# A Nanobody Against a Bacterial DUF2958 Protein

The nanobody covers a patch of a bacterial DUF2958 domain-containing protein where strands present aliphatic and aromatic side chains, with glutamates nearby.

Target sequence: MKLLTDELIKTLPPLYSTENIKDPLIQCKFFTPDSSWSWYVLEFDKTNEIFFGYVCGLERELGYFSLEELESVKGQLGLAVERDTSFKPTKLSVIKKEHQ

Starting nanobody: EVQLVESGGGLVQAGGSLRLFCAASGFLFVLYVMAWLRQAPGKRREWVADIRFNGDANYADSVKDRFTISRDNAKNTVSLQMNSLKPEDTAIYFCARARLPRRGEDITNVEAYPYWGQGTQVTVSS

Computed backbone of the complex, before any changes:
């Protein structure tokens, strides 16, 4: 599936734009359907296709990741990363509690 | 494995120019700030310039307006154009990297760059 829609590209906050927000809004979620990795997006740079967000894998932490990186990821059964089309914009604090 | 390979060093007379080149491999290049560090004889290693994925660059005061850092994200390369060279610029120059920080973090110091290459010698004669 295409990870980014034209609407997401237009509406995702640019890099650094949420730095001064105490509890910023996660805009979309990517996940591995055949493993336990999730990427919760806060910010995106259109030109270089770089995200900033909350990455839940072996650890759970804020960090940068790229569209190229996501497109290269395969899970345990060789399935590609997908976008959670049912995900609604959600505060980072709520996401963190859900992964406790 | 991560590799940073510098080239382009040499002997040049004061007032001359050199272009240093760094080839990077083994990591997702756009996710890193790339930098040049240098170590003059008898001195500690110091930060010279850094550049982010989008071309935003910072320079040490001693090289500002004489040196230009650039990067090519398609080729995973970093360059340092050094103009109006002075004997004080004589040093081993190292290509280095740091993980991309948030905006408030100060990376204009050598301690921010835990990984660097073997270096290339630049010698400026008077």
């Amino acid at each position: 599936m295409k990870l980014l829609t034209d609407e997401l590209i237009k509406t995702l906050p640019p890099l650094y734009s949420t730095e001064n927000i105490k509890d910023p809004l996660i805009q979309c979620k990517f996940f591995t359907p055949d493993s336990s990795w999730s990427w919760y997006v806060l910010e995106f740079d259109k030109t270089n296709e770089i995200f900033f967000g909350y990455v839940c894998g072996l650890e759970r932490e804020l960090g940068y990741f790229s569209l190229e990186e996501l497109e290269s990821v395969k899970g345990q059964l060789g399935l590609a990363v997908e976008r959670d089309t049912s995900f609604k914009p959600t505060k980072l604090s709520v996401i963190k509690k859900e992964h406790q | 494995e991560v590799q940073l390979v510098e080239s382009g060093g040499g002997l040049v007379q004061a007032g001359g120019s050199l272009r240093l080149f760094c080839a990077a491999s083994g990591f997702l290049f756009v996710l890193y700030v790339m930098a040049w560090l240098r170590q003059a004889p008898g001195k500690r290693r110091e930060w010279v310039a850094d550049i982010r994925f989008n071309g935003d660059a910072n320079y040490a005061d001693s090289v500002k307006d004489r040196f230009t850092i650039s990067r090519d994200n398609a080729k995973n390369t970093v360059s340092l154009q050094m103009n109006s060279l002075k004997p004080e610029d004589t040093a081993i120059y190292f290509c280095a990297r740091a993980r991309l920080p948030r905006r408030g973090e100060d990376i204009t110091n050598v301690e921010a760059y835990p990984y660097w290459g073997q270096g290339t010698q630049v010698t400026v004669s008077s």

Numbering runs sequentially along each chain, without an antibody scheme. The target's strands supply Glu43, Ile50, Phe52, Tyr64 and Phe65; its loops supply Leu15, Tyr16, Glu19 and Asn48; and a helix carries Glu69.

All structures and changes in binding here come from computation, not experiment. Each design is built from and compared with the parent, the best design so far.

## 1. Leu31Ile

In the nanobody's CDR1, Leu31 rests against target Ile50, Tyr64 and Phe65. Leu31Ile is predicted to weaken binding to the target. No reliable bound structure emerges. Isoleucine is equally hydrophobic but branches nearer the backbone, which may fit less well in this parent.

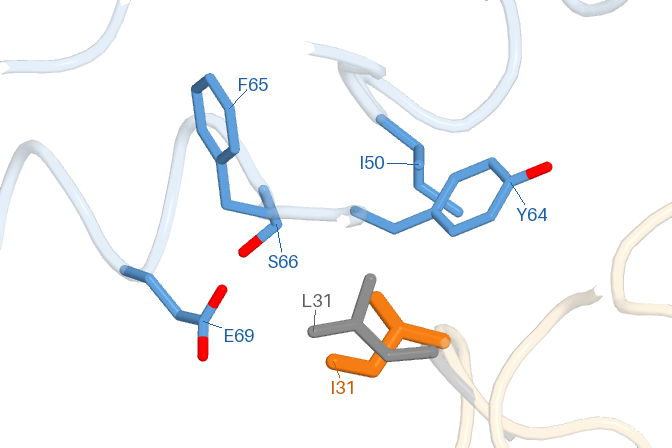
Leu31Ile, with the old side chain gray, the new one orange, and target residues including Ile50, Tyr64 and Phe65 blue. These views use one predicted model apiece and draw its polar contacts as dashes; some don't hold up in repeat predictions, and the text doesn't count them.

## 2. Leu31Phe/Arg103Lys

Leu31 becomes aromatic, and lysine replaces CDR3's Arg103, which touches target Tyr16 and holds Glu19 through a salt bridge and a backbone hydrogen bond. Predicted binding with Leu31Phe/Arg103Lys worsens sharply. The complex is uncertain, but since lysine keeps the charge, the ring's bulk is the likelier problem.

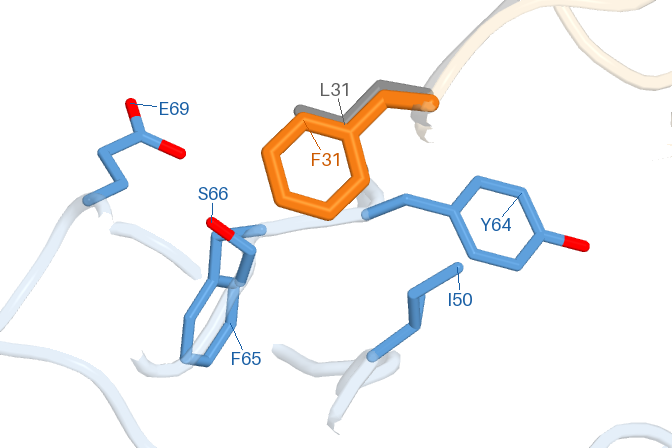
Leu31Phe overlaid on the parent's pose, near target Ile50, Tyr64 and Phe65.

## 3. Phe53Leu/Arg102Pro

Phe53 in CDR2 covers target Leu15, Asn48 and Ile50. Arg102 in CDR3 lies against target Tyr16, Glu19, Phe52 and Tyr64, forms salt bridges with Glu19 and Glu43, and hydrogen-bonds to Tyr64. Modelled engagement of the target by this variant wanes greatly, and its placement is unresolved. Proline cannot form salt bridges, though losing the Phe53 ring may also matter.

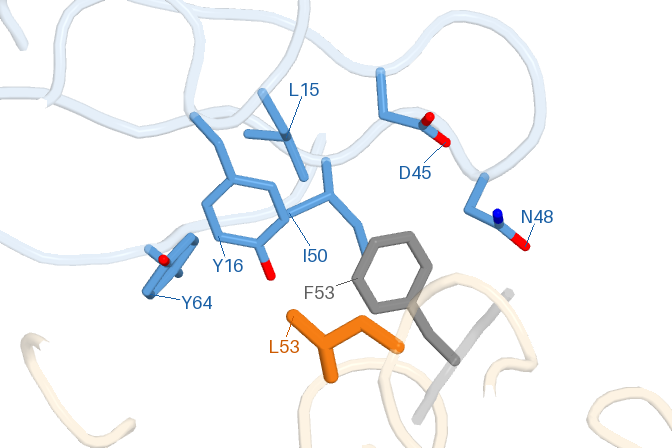
Phe53Leu overlaid on the parent's pose, near target Leu15, Asn48 and Ile50.

## 4. Leu100Pro/Arg102Leu

CDR3's Leu100, which leans on target Tyr64, changes along with the salt-bridging Arg102. Leu100Pro/Arg102Leu is expected to weaken binding severely. No dependable contacts emerge. Leucine offers the target's glutamates no charge, and proline may distort the loop.

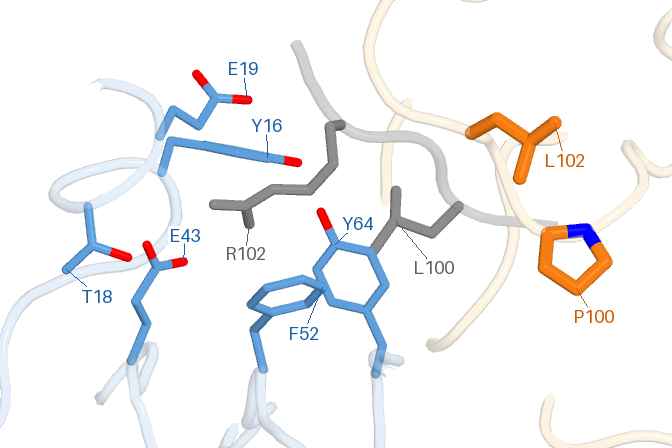
Leu100Pro/Arg102Leu overlaid on the parent's pose, near target Glu19, Glu43 and Tyr64.

## 5. Val30Ile/Arg103His

Val30 in CDR1 touches target Ile50, while Arg103 meets target Tyr16 and Glu19. Computed binding with Val30Ile/Arg103His improves, and this design becomes the parent.

Ile30 still contacts Ile50. His103 sits against Tyr16 and Glu19, keeps the backbone hydrogen bond to Glu19, and trades the salt bridge for a hydrogen bond. A full positive charge therefore seems unnecessary at 103, although the gain could also come from the larger hydrophobic side chain at 30.

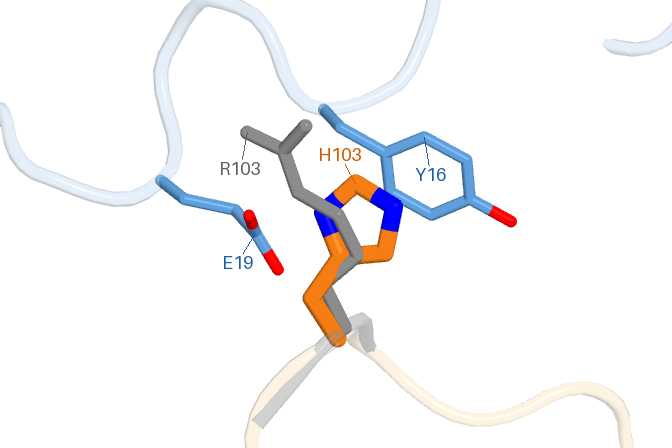
Arg103His beside target Tyr16 and Glu19.

## 6. Ile30Thr/Arg102Met

Ile30 contacts target Ile50, and Arg102 pairs with target Glu19 and Glu43. Predicted engagement by the Ile30Thr/Arg102Met variant falls steeply, leaving no trustworthy arrangement. Methionine is long but uncharged, and threonine brings a hydroxyl to a hydrophobic contact; either could be costly.

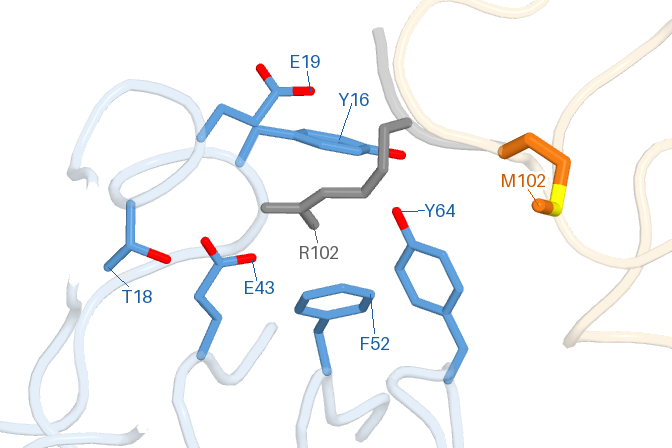
Arg102Met overlaid on the parent's pose, near target Glu19, Glu43 and Phe52.

## 7. Leu31Ile/Leu100Tyr

In this parent, Leu31 touches target Ile50 and Phe65, and Leu100 touches target Tyr64. Leu31Ile/Leu100Tyr greatly weakens predicted binding. The interface cannot be placed reliably. Tyrosine may be too large at 100, but Leu31Ile is unfavorable in design 1 and may share the blame.

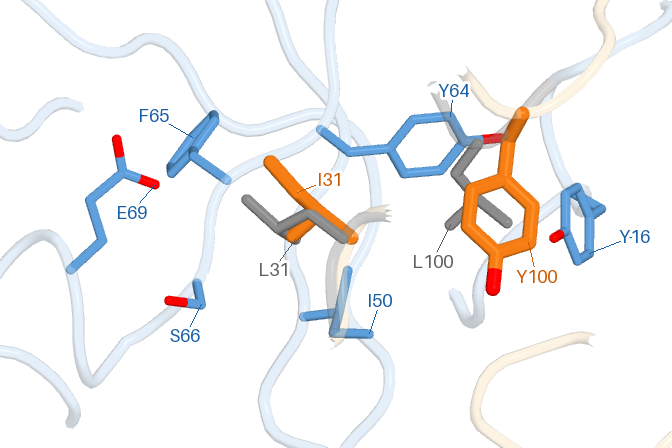
Leu31Ile/Leu100Tyr overlaid on the parent's pose, near target Ile50, Tyr64 and Phe65.

## 8. Phe53Ile/Arg102Tyr

Phe53 gives up the ring covering target Leu15, Asn48 and Ile50, while a ring replaces Arg102 among the target's aromatics and glutamates. Modelled binding with Phe53Ile/Arg102Tyr worsens greatly. The geometry is unsettled, but tyrosine cannot balance acidic neighbors, and isoleucine may cover less surface than phenylalanine.

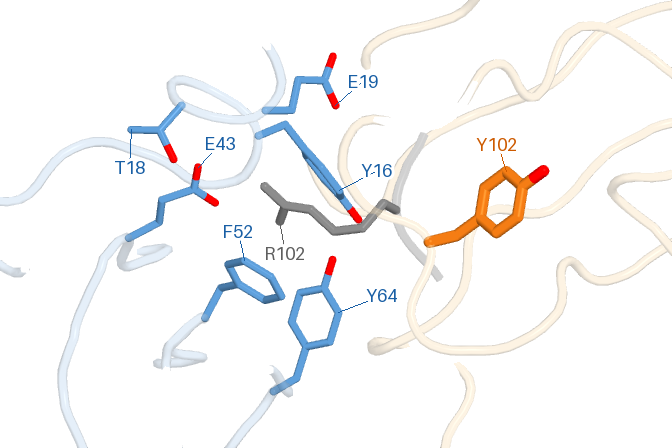
Arg102Tyr among target Tyr16, Glu19, Glu43, Phe52 and Tyr64.

## 9. Leu31Val/Arg102Met

Leu31, against target Ile50 and Phe65, is shortened, and methionine replaces the salt-bridging Arg102. Engagement by this variant is predicted to wane sharply. No clear binding mode appears. Lost charge pairing and thinner hydrophobic packing are both plausible causes.

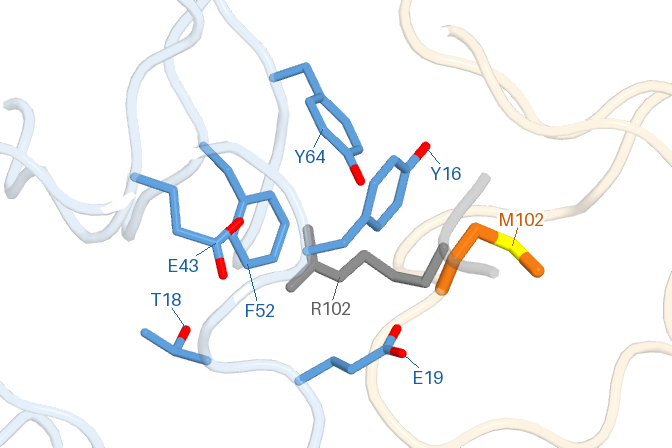
Arg102Met among target Tyr16, Glu19, Glu43, Phe52 and Tyr64.

## 10. Leu28Pro

Leu28 in CDR1 rests on Glu69 of the target's helix. Leu28Pro is predicted to strengthen binding and is carried forward. Pro28 makes no persistent target contact here, so contacts do not explain the gain. Proline restricts the backbone and may steady CDR1 in a useful shape.

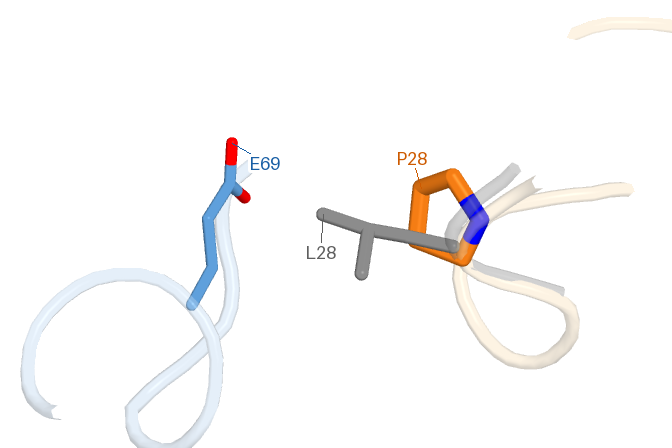
Leu28Pro with target Glu69.

## 11. Leu100Asp

Leu100 lies against target Tyr64. Computed binding with Leu100Asp worsens severely, with no well-defined complex. This single substitution isolates position 100. Aspartate is costly to strip of water and probably makes a poor partner for an aromatic ring on an already acidic surface.

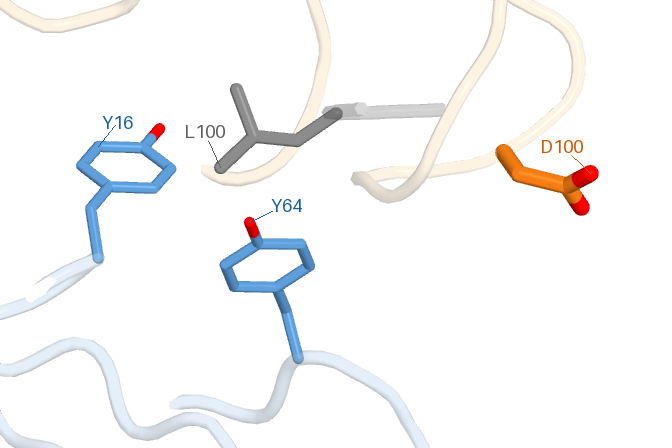
Leu100Asp overlaid on the parent's pose, near target Tyr16 and Tyr64.

## 12. Phe53Met/Leu100Glu

Phe53 covers target Leu15, Asn48 and Ile50, and Leu100 meets target Tyr64. Expected engagement by the Phe53Met/Leu100Glu variant drops far below the parent's. Its contacts are uncertain. A negative charge at 100 may hurt as in design 11, though methionine's effect cannot be separated.

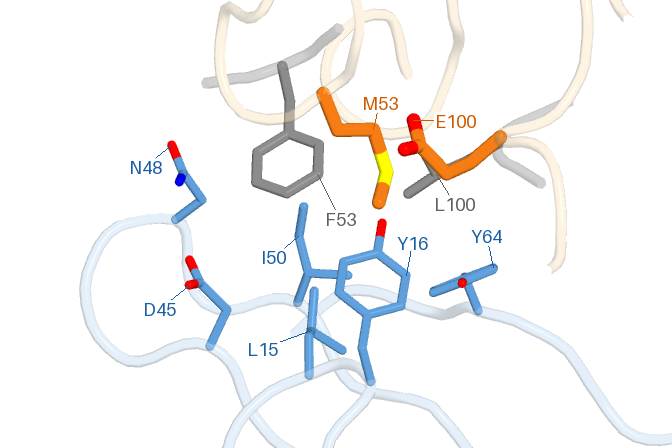
Phe53Met/Leu100Glu overlaid on the parent's pose, near target Leu15, Ile50 and Tyr64.

## 13. Leu31Phe

Leu31 now touches target Ile50, Tyr64 and Phe65. Leu31Phe alone greatly weakens modelled binding. The nanobody finds no convincing position, perhaps because the ring overfills this space. That supports the reading of design 2, without showing that its lysine is harmless.

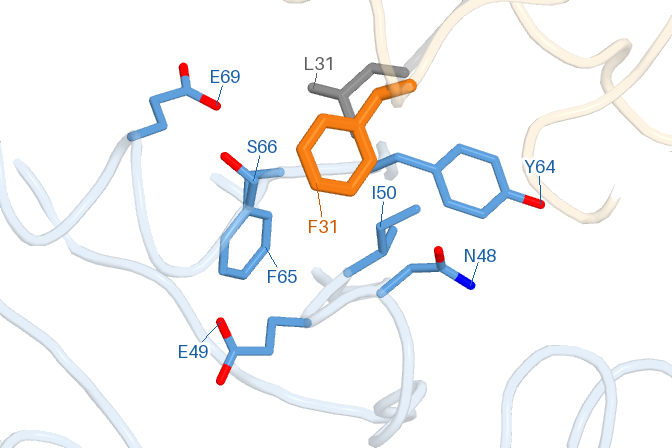
Leu31Phe overlaid on the parent's pose, near target Ile50, Tyr64 and Phe65.

## 14. Pro101Leu/His103Ile

In CDR3, Pro101 makes a backbone hydrogen bond to target Tyr64, while His103 touches target Tyr16 and hydrogen-bonds to Glu19. Predicted binding with Pro101Leu/His103Ile worsens sharply, and the bound arrangement is in doubt. Removing proline may loosen the loop, and isoleucine's side chain cannot hydrogen-bond.

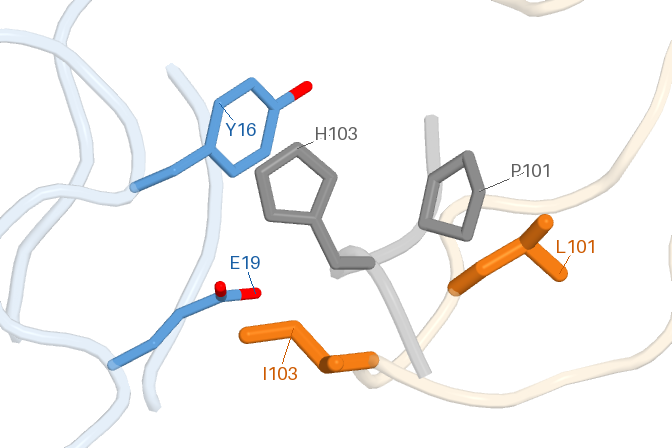
Pro101Leu/His103Ile overlaid on the parent's pose, near target Tyr16 and Glu19.

## 15. Leu31Ile/His103Thr

Leu31 sits against target Ile50, Tyr64 and Phe65, and His103 against target Tyr16 and Glu19. Modelled engagement by the Leu31Ile/His103Thr variant intensifies, making it the new parent.

Ile31 keeps leucine's partners. Thr103 gives up histidine's packing but retains the hydrogen bonds to Glu19, and Pro28 now touches target Glu69. Because Leu31Ile is unfavorable alone in design 1, either threonine may outweigh its cost or the altered CDR1 may accommodate it better. No design separates these explanations.

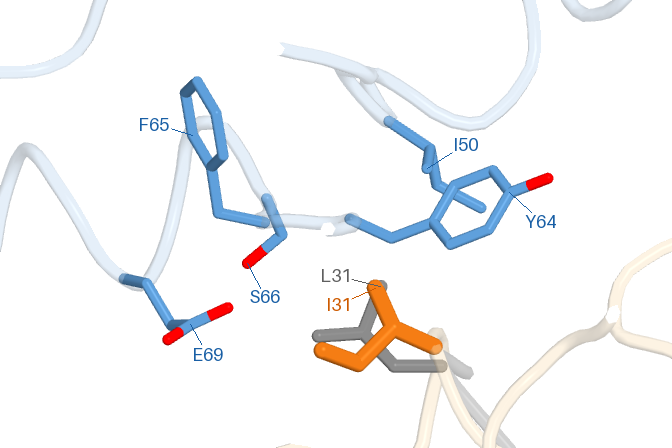
Leu31Ile beside target Ile50, Tyr64 and Phe65.

## 16. Phe53Leu/Pro101Ser

Phe53 contacts target Leu15, Asn48 and Ile50, and Pro101's backbone bonds to target Tyr64. Phe53Leu/Pro101Ser is predicted to weaken binding greatly, so the parent stays. No credible complex results. A smaller side chain at 53, a more flexible CDR3, or both may be responsible.

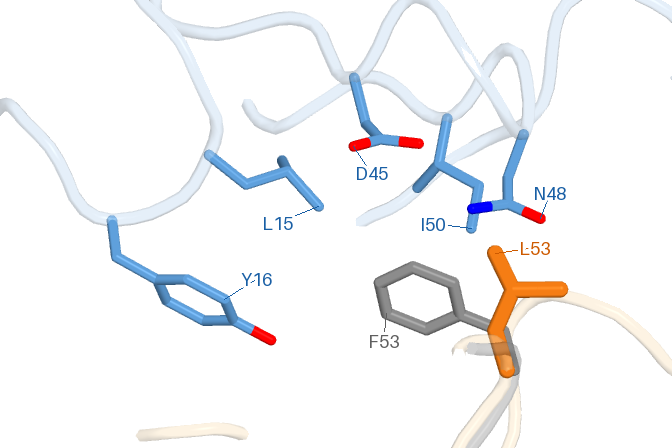
Phe53Leu overlaid on the parent's pose, near target Leu15, Asn48 and Ile50.

## What the target wants from a binder

Design 15 is the best overall, carrying Leu28Pro/Val30Ile/Leu31Ile/Arg103Thr relative to the start. Its predicted binding is far better than the start's, and its interface is modelled with confidence.

Final nanobody: EVQLVESGGGLVQAGGSLRLFCAASGFPFIIYVMAWLRQAPGKRREWVADIRFNGDANYADSVKDRFTISRDNAKNTVSLQMNSLKPEDTAIYFCARARLPRTGEDITNVEAYPYWGQGTQVTVSS

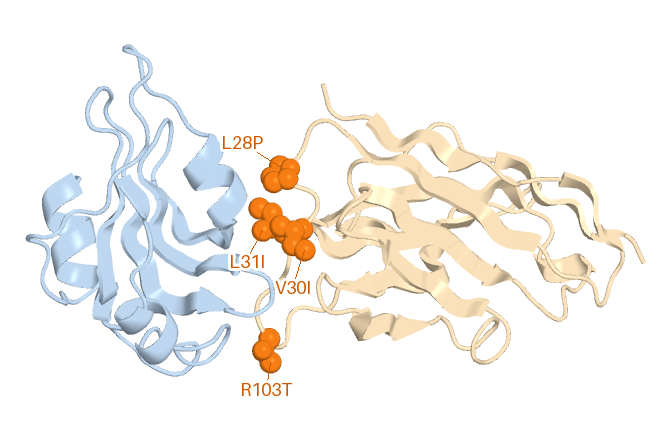
The final complex, with the target pale blue, the nanobody pale orange, and side chains that differ from the start as orange spheres.

In CDR3, the predictions favor Arg102, which combines packing against the target's aromatics with salt bridges to Glu19 and Glu43. Every design replacing it fares far worse, although each carries a second substitution. Beside it, they favor hydrophobic Leu100 and rigid Pro101 at target Tyr64, and a hydrogen-bonding threonine or histidine at 103 for target Glu19.

In the other loops, they favor branched aliphatic side chains at 30 and 31 over target Ile50, proline at 28, and aromatic Phe53 across target Leu15, Asn48 and Ile50. The evidence for Phe53 and Pro101 also comes only from paired substitutions.

The clearest things to avoid are phenylalanine at 31 and an acidic side chain at 100, followed by any loss of Arg102, Phe53 or Pro101.